Q: The target is a HipA N-terminal subdomain 1 domain-containing protein from Marinobacter: MKALVKMNRIVAGTLRRQGSKVTFEYDKDYLTLGQPALSKSLPLRPEPYESEGLPAYFSGLVSEGWLKRVQSREQRIDSDDDFALLVHNGGDLPGAITIELLDLS

The starting binder is an antibody Fv: VH: EVQLVQSGAEVKKPGASVKVSCKASGYDFNTLNLHWVRQAPGQGLEWIGYINLILRETTYRRKFQGRVTMTADTSTSTVYMELSSLRSEDTAVYYCARWGMGPSMLSFEYWGQGTLVTVSS VL: DVQVTQSPSSLSASVGDRVTITCRSSQSVKKFMGLKGLSWYLHKPGKAPQLLIYEVSSRASGVPDRFSGSGSGTDFTLTISSLQPEDFATYYCQQFDNDRFTFGQGTKVEIK

Here is the predicted structure of the unmutated complex.
Amino acid sequence: MKALVKMNRIVAGTLRRQGSKVTFEYDKDYLTLGQPALSKSLPLRPEPYESEGLPAYFSGLVSEGWLKRVQSREQRIDSDDDFALLVHNGGDLPGAITIELLDLS
Amino acid sequence: EVQLVQSGAEVKKPGASVKVSCKASGYDFNTLNLHWVRQAPGQGLEWIGYINLILRETTYRRKFQGRVTMTADTSTSTVYMELSSLRSEDTAVYYCARWGMGPSMLSFEYWGQGTLVTVSS
Amino acid sequence: DVQVTQSPSSLSASVGDRVTITCRSSQSVKKFMGLKGLSWYLHKPGKAPQLLIYEVSSRASGVPDRFSGSGSGTDFTLTISSLQPEDFATYYCQQFDNDRFTFGQGTKVEIK
């Protein structure tokens, strides 16, 4: 799966999952423009961030409790699949961040 | 708040070099991309190029290729522009400038006070 | 290379006048990351340039609402609805395109 991460409607980077590996990579134009980092835990750099599962910043954006159960049931997504829940609900996030699903593969 | 503070005026002879400094404050230096713009007497604004510290890249306008070098000192949050092989037409006020954040990111929102460089024989 | 031409090159006006400055680009202003890179600056001798308008029509922080920008394609306009004493300056439009920055030649607004 592949998704665009937008800050204030501007593409900041790309979130990818391949197996259990998740990568986040800042967009080169975003880095060129010297725009703010998404989080103190994700400083600006050209190299991808790699992790098993979502990085903490993105995990914090996933719905919890009742809303997570509704999303999981309605979309037929495992309630433990935070990546899929995030990218399928990336238009409904609080604040200036949005996540746009590009590729289900 | 973002501030850009430049070094003082310089007088140079033709063929010499000048190195102008721009000290940045009020934002994360790791997001530093700093541009240089000049204005010769009676002329408009002219973009020279930029340095990006995250990507470790410089880009210069073709007119200045081979004569301009931009460097940074992260310990002092300072960017330098050095212009070599000076000519009388290089007499200008030199500004450092930075792009804005978010929707103003394609515009020079922040400017240094300017540094007058005079090239005379 | 993109060429940017301002009109007029200079004008004389009185306090309270409506002033209109035009900017024409040799190429249509394209979006970059969803933004149009067309900006307006005010510049006074001995002072740094000041951003007035970004993204065609958005006022920069602290810029009075008498300044407005408009336009599309290759033709853009800065309007000052009621000229104030501090507005006598040279105005520049600037286009961002393909990682290049191009300033217009400037429009000098002088007191009549």

Where do they meet?

A: Mainly along the target's helix from Lys28 to Leu33 and the following loop, Gly34 to Pro36, with Ile10 on a strand and Leu44 in another loop. VH CDR-H1 and CDR-H2 cover Leu31, Thr32 and Leu44, CDR-H3 follows Leu33 through Pro36, and VL CDR-L1 meets Ile10, Asp29 and Tyr30. Numbering is sequential along each chain; binder residues carry VH or VL, and all others are the target's. Every structure and binding outcome here is predicted by computation, not measured.

Q: With the starting design as the reference, what does VH T31F + VL M33Y do?

A: Predicted binding is reduced. VH Thr31 originally rests against Leu44, and VL Met33 against Ile10, Asp29 and Tyr30. With both replaced by aromatics, the antibody cannot be placed reliably, so contacts cannot show which mutation is responsible.

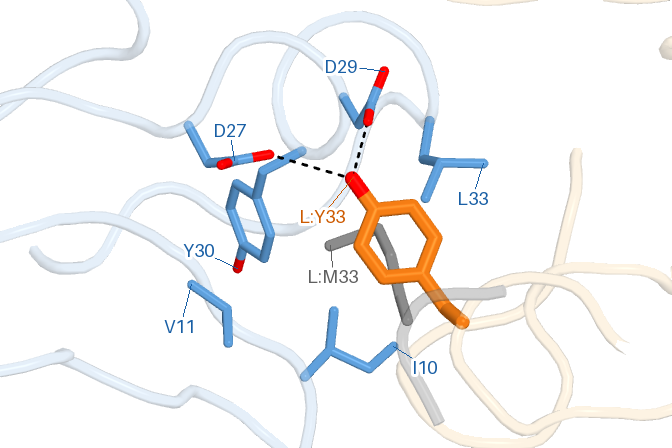
VL M33Y near target Ile10, Asp29 and Tyr30, with the old side chain gray, the new one orange and target residues blue. Here and below, any dashes link polar atoms that lie close in one sampled model; the description keeps to bonds found in a majority of the models.

Q: What about VH N33P, in CDR-H1?

A: Computed binding goes down. VH Asn33 hydrogen-bonds to the backbone of Thr32. Proline cannot donate such a bond and also constrains its own backbone. Either could matter, but the variant's placement is too uncertain to tell.

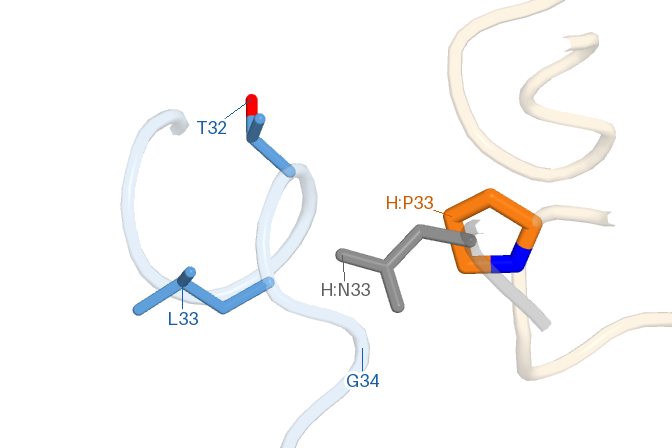
VH N33P beside target Thr32, Leu33 and Gly34.

Q: And VH I54R + VH L55H, in CDR-H2?

A: This pair reduces predicted binding. VH Ile54 lies against Leu31 and Leu44, and VH Leu55 against Leu31 and Thr32. No dependable arrangement emerges for the variant, though charged or polar replacements plausibly suit this largely hydrophobic patch less well.

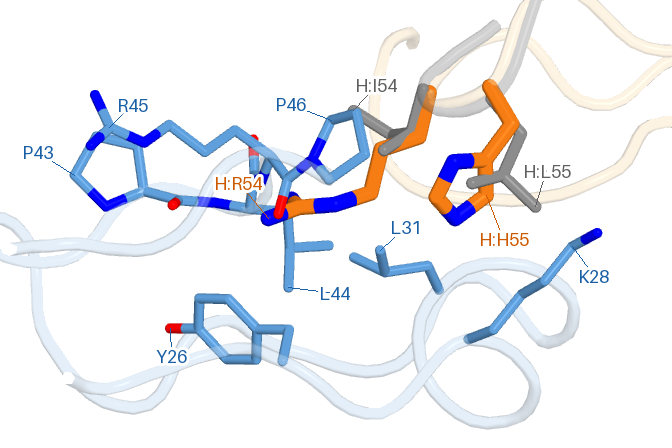
VH I54R + VH L55H laid onto the reference pose, near target Lys28, Leu31, Leu44 and Pro46.

Q: How does VH M101F, in CDR-H3, fare?

A: Predicted binding is improved, and this variant becomes the reference. Both side chains contact Pro36, but an aromatic face may fit the proline ring better than a flexible methionine does. Elsewhere, VL Met33 picks up Val11 while VH Leu106 loses Leu33.

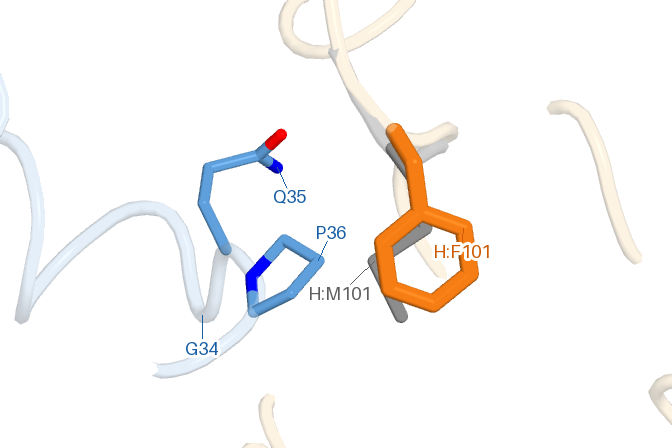
VH M101F beside target Gly34, Gln35 and Pro36.

Q: What happens with VH W99G, in the same loop?

A: Computed binding goes up, so the mutation joins the reference. VH Trp99 touches Thr32 and Leu33, whereas the glycine makes no lasting contact. However, VH Asn33 now settles against Leu33 and Gly34, suggesting that removing the bulky ring lets neighboring residues approach the end of the helix.

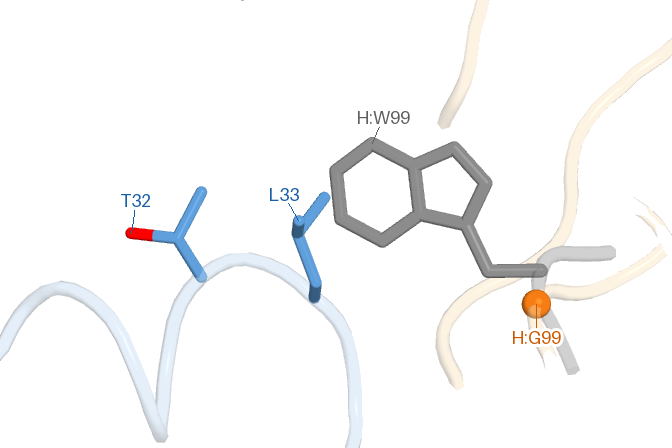
VH W99G near target Thr32 and Leu33.

Q: What comes of VH N52E + VH F101S?

A: Predicted binding is greatly reduced. VH Asn52 hydrogen-bonds to the backbone of Leu31 and Thr32, which the glutamate only grazes. Backbone carbonyls at a helix end favor hydrogen-bond donors, and a carboxylate offers none. VH Ser101 still meets Pro36, though with a much smaller side chain. Either mutation could contribute.

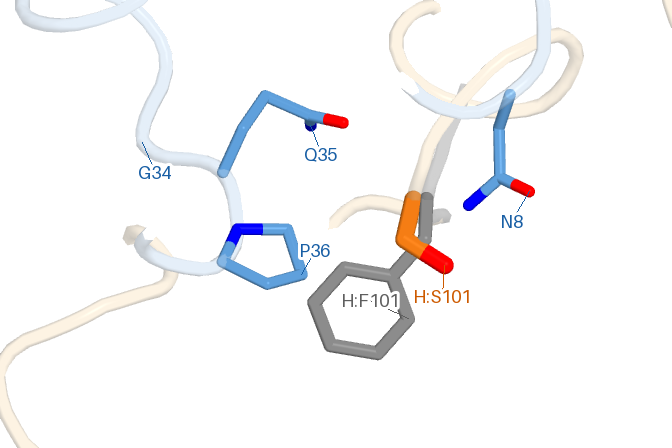
VH F101S near target Gly34, Gln35 and Pro36.

Q: And VH M105A + VL M33Y?

A: Computed binding goes down. VH Met105 spans Ile10, Leu33 and Gln35, which alanine hardly reaches. VL Tyr33 keeps Val11 and Asp29, adds a hydrogen bond to the latter, and trades Tyr30 for Asp27. Lost hydrophobic packing is a reasonable explanation, but this step does not separate the two mutations.

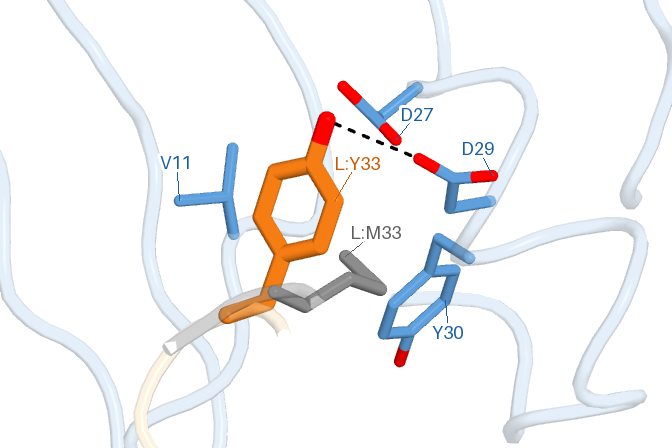
VL M33Y among target Val11, Asp27, Asp29 and Tyr30.

Q: What does VH G102V, in CDR-H3, do?

A: It sharply reduces predicted binding. The valine preserves the glycine's backbone hydrogen bond to Gln35 and adds contacts with Asn8, Ile10 and Gln35. Yet VH Met105 loses Ile10, and both VH Asn33 and VH Arg98 lose Gly34. The branched side chain seems to crowd its neighbors out of position.

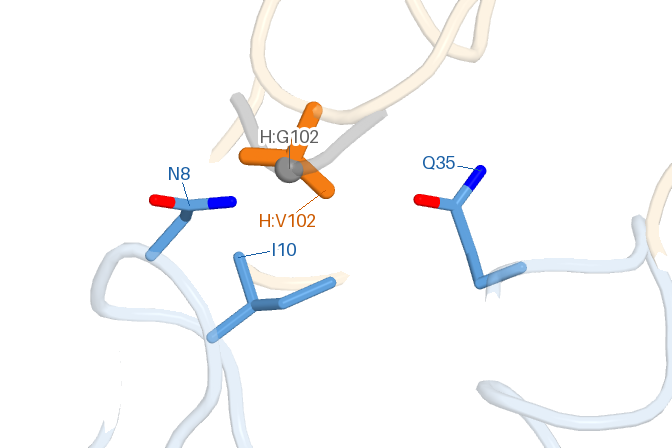
VH G102V beside target Asn8, Ile10 and Gln35.

Q: How about VH G100Q, two positions earlier?

A: Computed binding goes down steeply. The backbone hydrogen bond to Gln35 survives, but the glutamine adds no contact, and VH Asn33 and VH Arg98 again let go of Gly34. The loop may need a shape that glycine adopts more easily, although the contacts do not establish that.

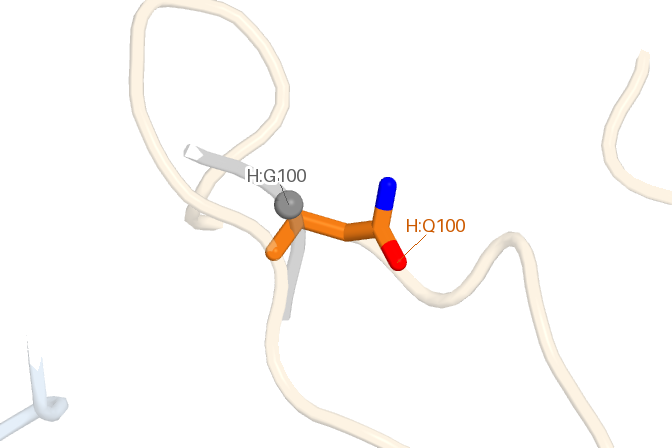
VH G100Q, with no target residue close enough to be drawn.

Q: And VH G102A?

A: Predicted binding is essentially unchanged, and the reference keeps its glycine. Alanine retains the backbone bond to Gln35 and touches Ile10, while VL Glu55 gains a salt bridge with Arg9. A methyl group apparently fits where valine does not. The bond from VH Arg98 to Gly34 disappears here too, so that loss alone is unlikely to explain the earlier large drops.

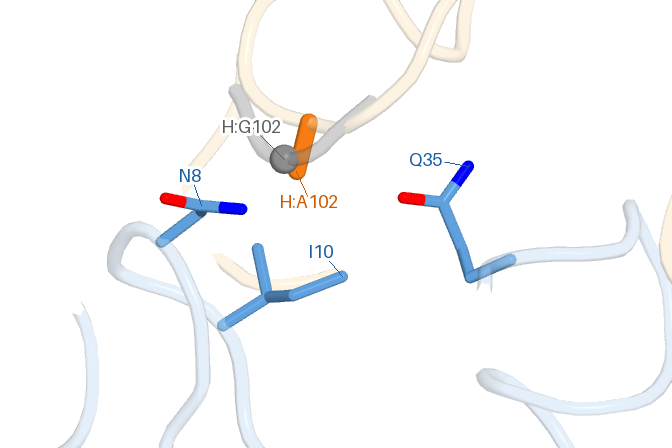
VH G102A beside target Asn8, Ile10 and Gln35.

Q: What is the effect of VH R98W + VL M33F?

A: Predicted binding is reduced by a wide margin. In the reference, VH Arg98 hydrogen-bonds to the Gly34 backbone, and VL Met33 lies against Val11, Asp29 and Tyr30. Both flexible side chains become rigid rings, but without a trustworthy model of the complex the cause stays open.

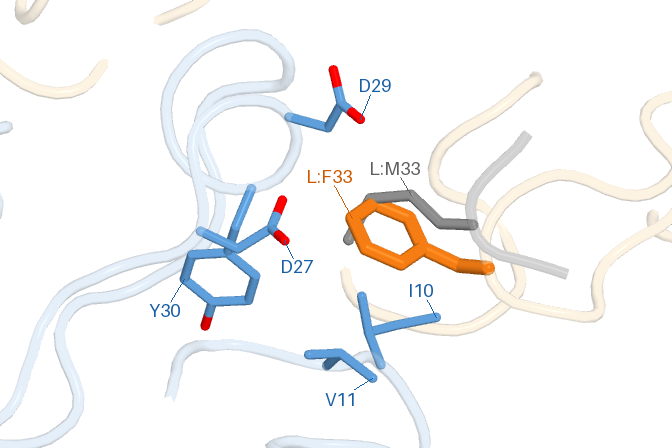
VL M33F near target Ile10, Val11, Asp29 and Tyr30.

Q: What about VH N33V + VL D99F?

A: Computed binding goes up, and both mutations enter the reference. VH Val33 gives up the asparagine's hydrogen bond to Thr32 and its contact with Leu33, but keeps Gly34. In CDR-L3, VL Asp99 only brushes the helix, whereas VL Phe99 lies across Asp29, Thr32 and Leu33. VH Leu106 also regains Leu33, and VH Leu55 reaches Pro46. Broader nonpolar coverage of the helix may explain the gain, which belongs to the pair.

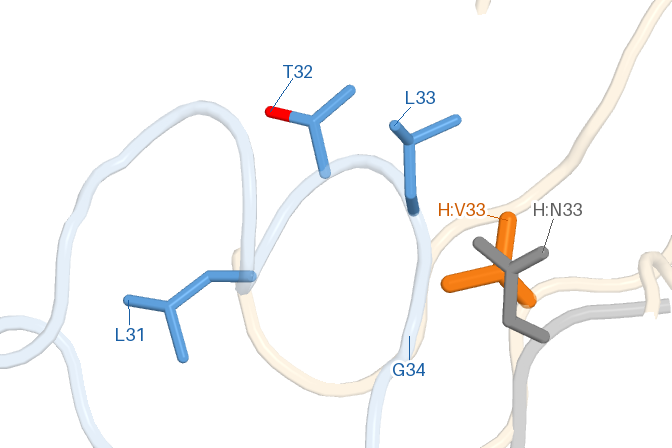
VH N33V near target Leu31, Thr32, Leu33 and Gly34.

Q: How does VH V33N + VL F99G compare?

A: This step reduces predicted binding. VH Asn33 recovers its bond to the Thr32 backbone, but VL Gly99 has no persistent hold on the target. The restored bond apparently cannot make up for the missing ring, though again both positions change together.

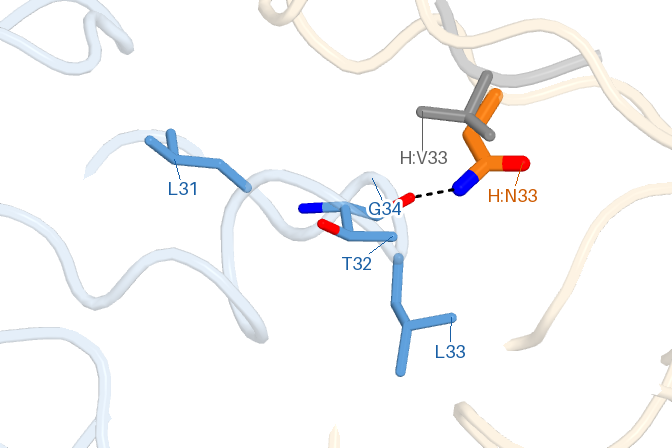
VH V33N near target Leu31, Thr32, Leu33 and Gly34.

Q: And VH N52D + VL F32Y?

A: Computed binding goes down markedly. VH Asp52 bonds to Thr32, but the asparagine's backbone bonds to Leu31 and Thr32 are gone, and VH Leu55 loses both residues. VL Phe32 touches Asp29 and Leu33, while the tyrosine holds neither steadily. Both acidic replacements of VH Asn52 thus accompany large losses, consistent with a need for a donor, but neither is tested alone.

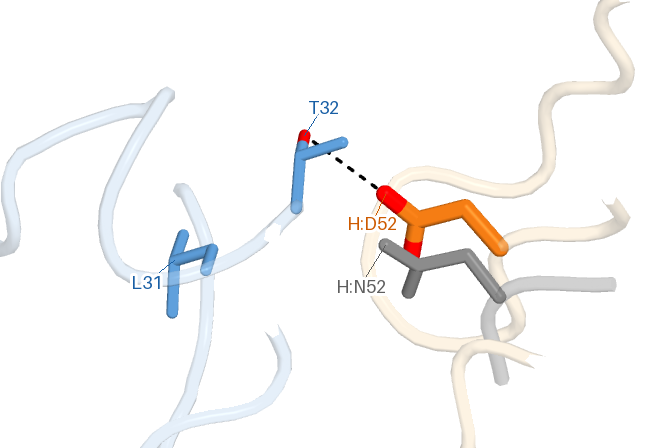
VH N52D beside target Leu31 and Thr32.

Q: What does VL F32L do by itself?

A: It leaves predicted binding about unchanged, and the reference stands. Leucine keeps the contact with Asp29 and drops the one with Leu33, suggesting that this CDR-L1 position can manage without an aromatic ring.

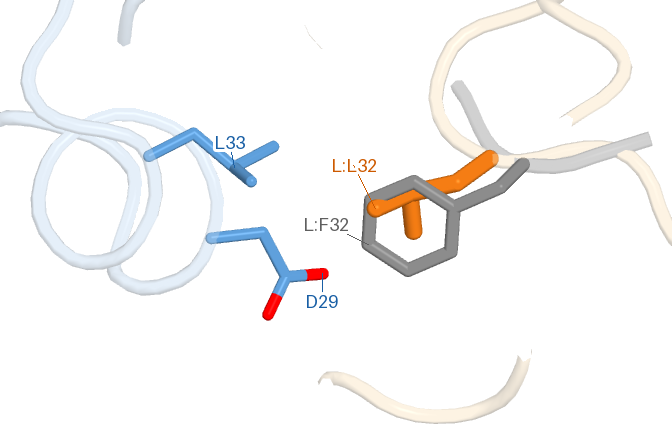
VL F32L beside target Asp29 and Leu33.

Q: What happens with VH T31Y + VH F101M?

A: Computed binding stays roughly level, so neither is carried forward. VH Tyr31 keeps Leu44, adds a hydrogen bond to its backbone and reaches Pro43. VH Met101 still touches Pro36, while VL Met33 loses Asp29 and Tyr30. Since phenylalanine outperforms methionine at VH position 101 in an earlier step, the tyrosine may be offsetting a loss there.

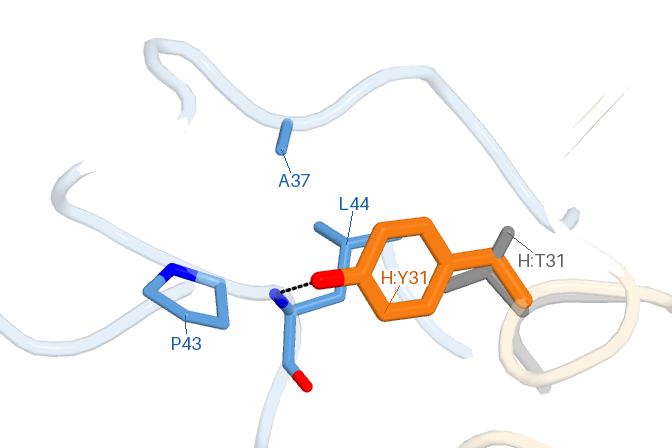
VH T31Y near target Ala37, Pro43 and Leu44.

Q: And VH T31S + VH M105H?

A: Predicted binding is strongly reduced. VH Ser31 maintains the contact with Leu44. VH His105 keeps Leu33 and Gln35 but misses Ile10, perhaps because a polar ring cannot bridge these residues as methionine does. The contacts point toward that mutation without isolating it.

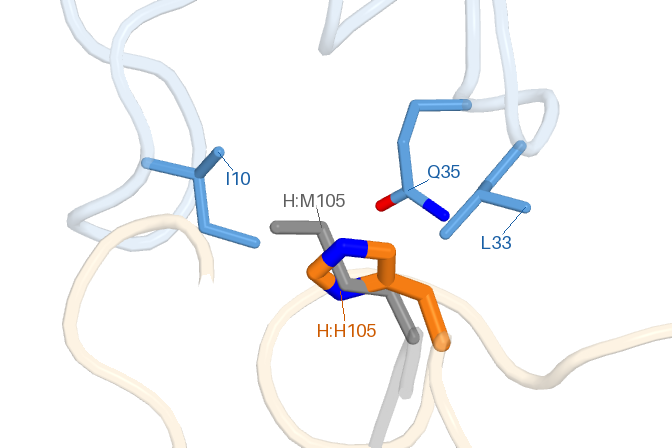
VH M105H among target Ile10, Leu33 and Gln35.

Q: Which design comes out best overall?

A: The one carrying VH N33V + VH W99G + VH M101F + VL D99F. Its predicted binding is greatly improved over the start, and its interface is modeled with moderate confidence.

Its sequence is: VH: EVQLVQSGAEVKKPGASVKVSCKASGYDFNTLVLHWVRQAPGQGLEWIGYINLILRETTYRRKFQGRVTMTADTSTSTVYMELSSLRSEDTAVYYCARGGFGPSMLSFEYWGQGTLVTVSS VL: DVQVTQSPSSLSASVGDRVTITCRSSQSVKKFMGLKGLSWYLHKPGKAPQLLIYEVSSRASGVPDRFSGSGSGTDFTLTISSLQPEDFATYYCQQFDNFRFTFGQGTKVEIK

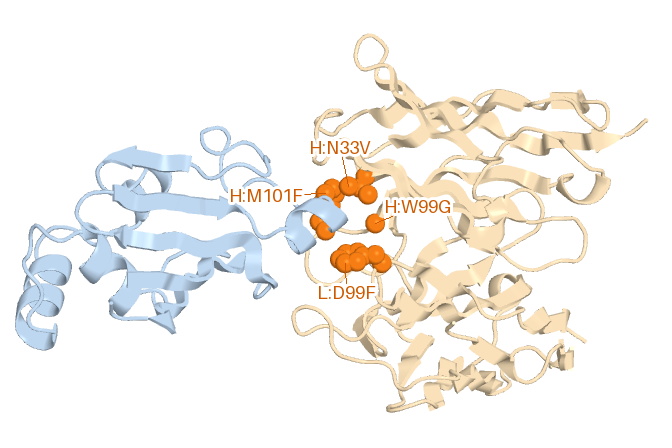
The whole final complex, with the target pale blue, the binder pale orange and side chains that differ from the start as orange spheres.

Q: What does this target want from a binder?

A: The predictions favor nonpolar cover over the helix and its neighbors: VH Ile54 and VH Leu55 around Leu31, VL Phe99 across Thr32 and Leu33, VH Val33 at Gly34, and flexible VH Met105 and VL Met33 by Ile10. Pro36 is best served by an aromatic ring at VH position 101, while VL position 32 accepts phenylalanine or leucine.

The favored hydrogen bonds involve backbone atoms, with VH Asn52 meeting the main chain of Leu31 and Thr32, and the CDR-H3 main chain meeting Gln35. That loop does best with small residues around its aromatic: glycine at VH positions 99 and 100, and glycine or alanine at VH position 102.

The predictions argue against bulk at those small positions and against proline at VH position 33. Less firmly, because the evidence comes from paired mutations, they disfavor acids at VH position 52, polar or charged side chains at VH positions 54 and 55, alanine or histidine at VH position 105, and aromatics at VL position 33.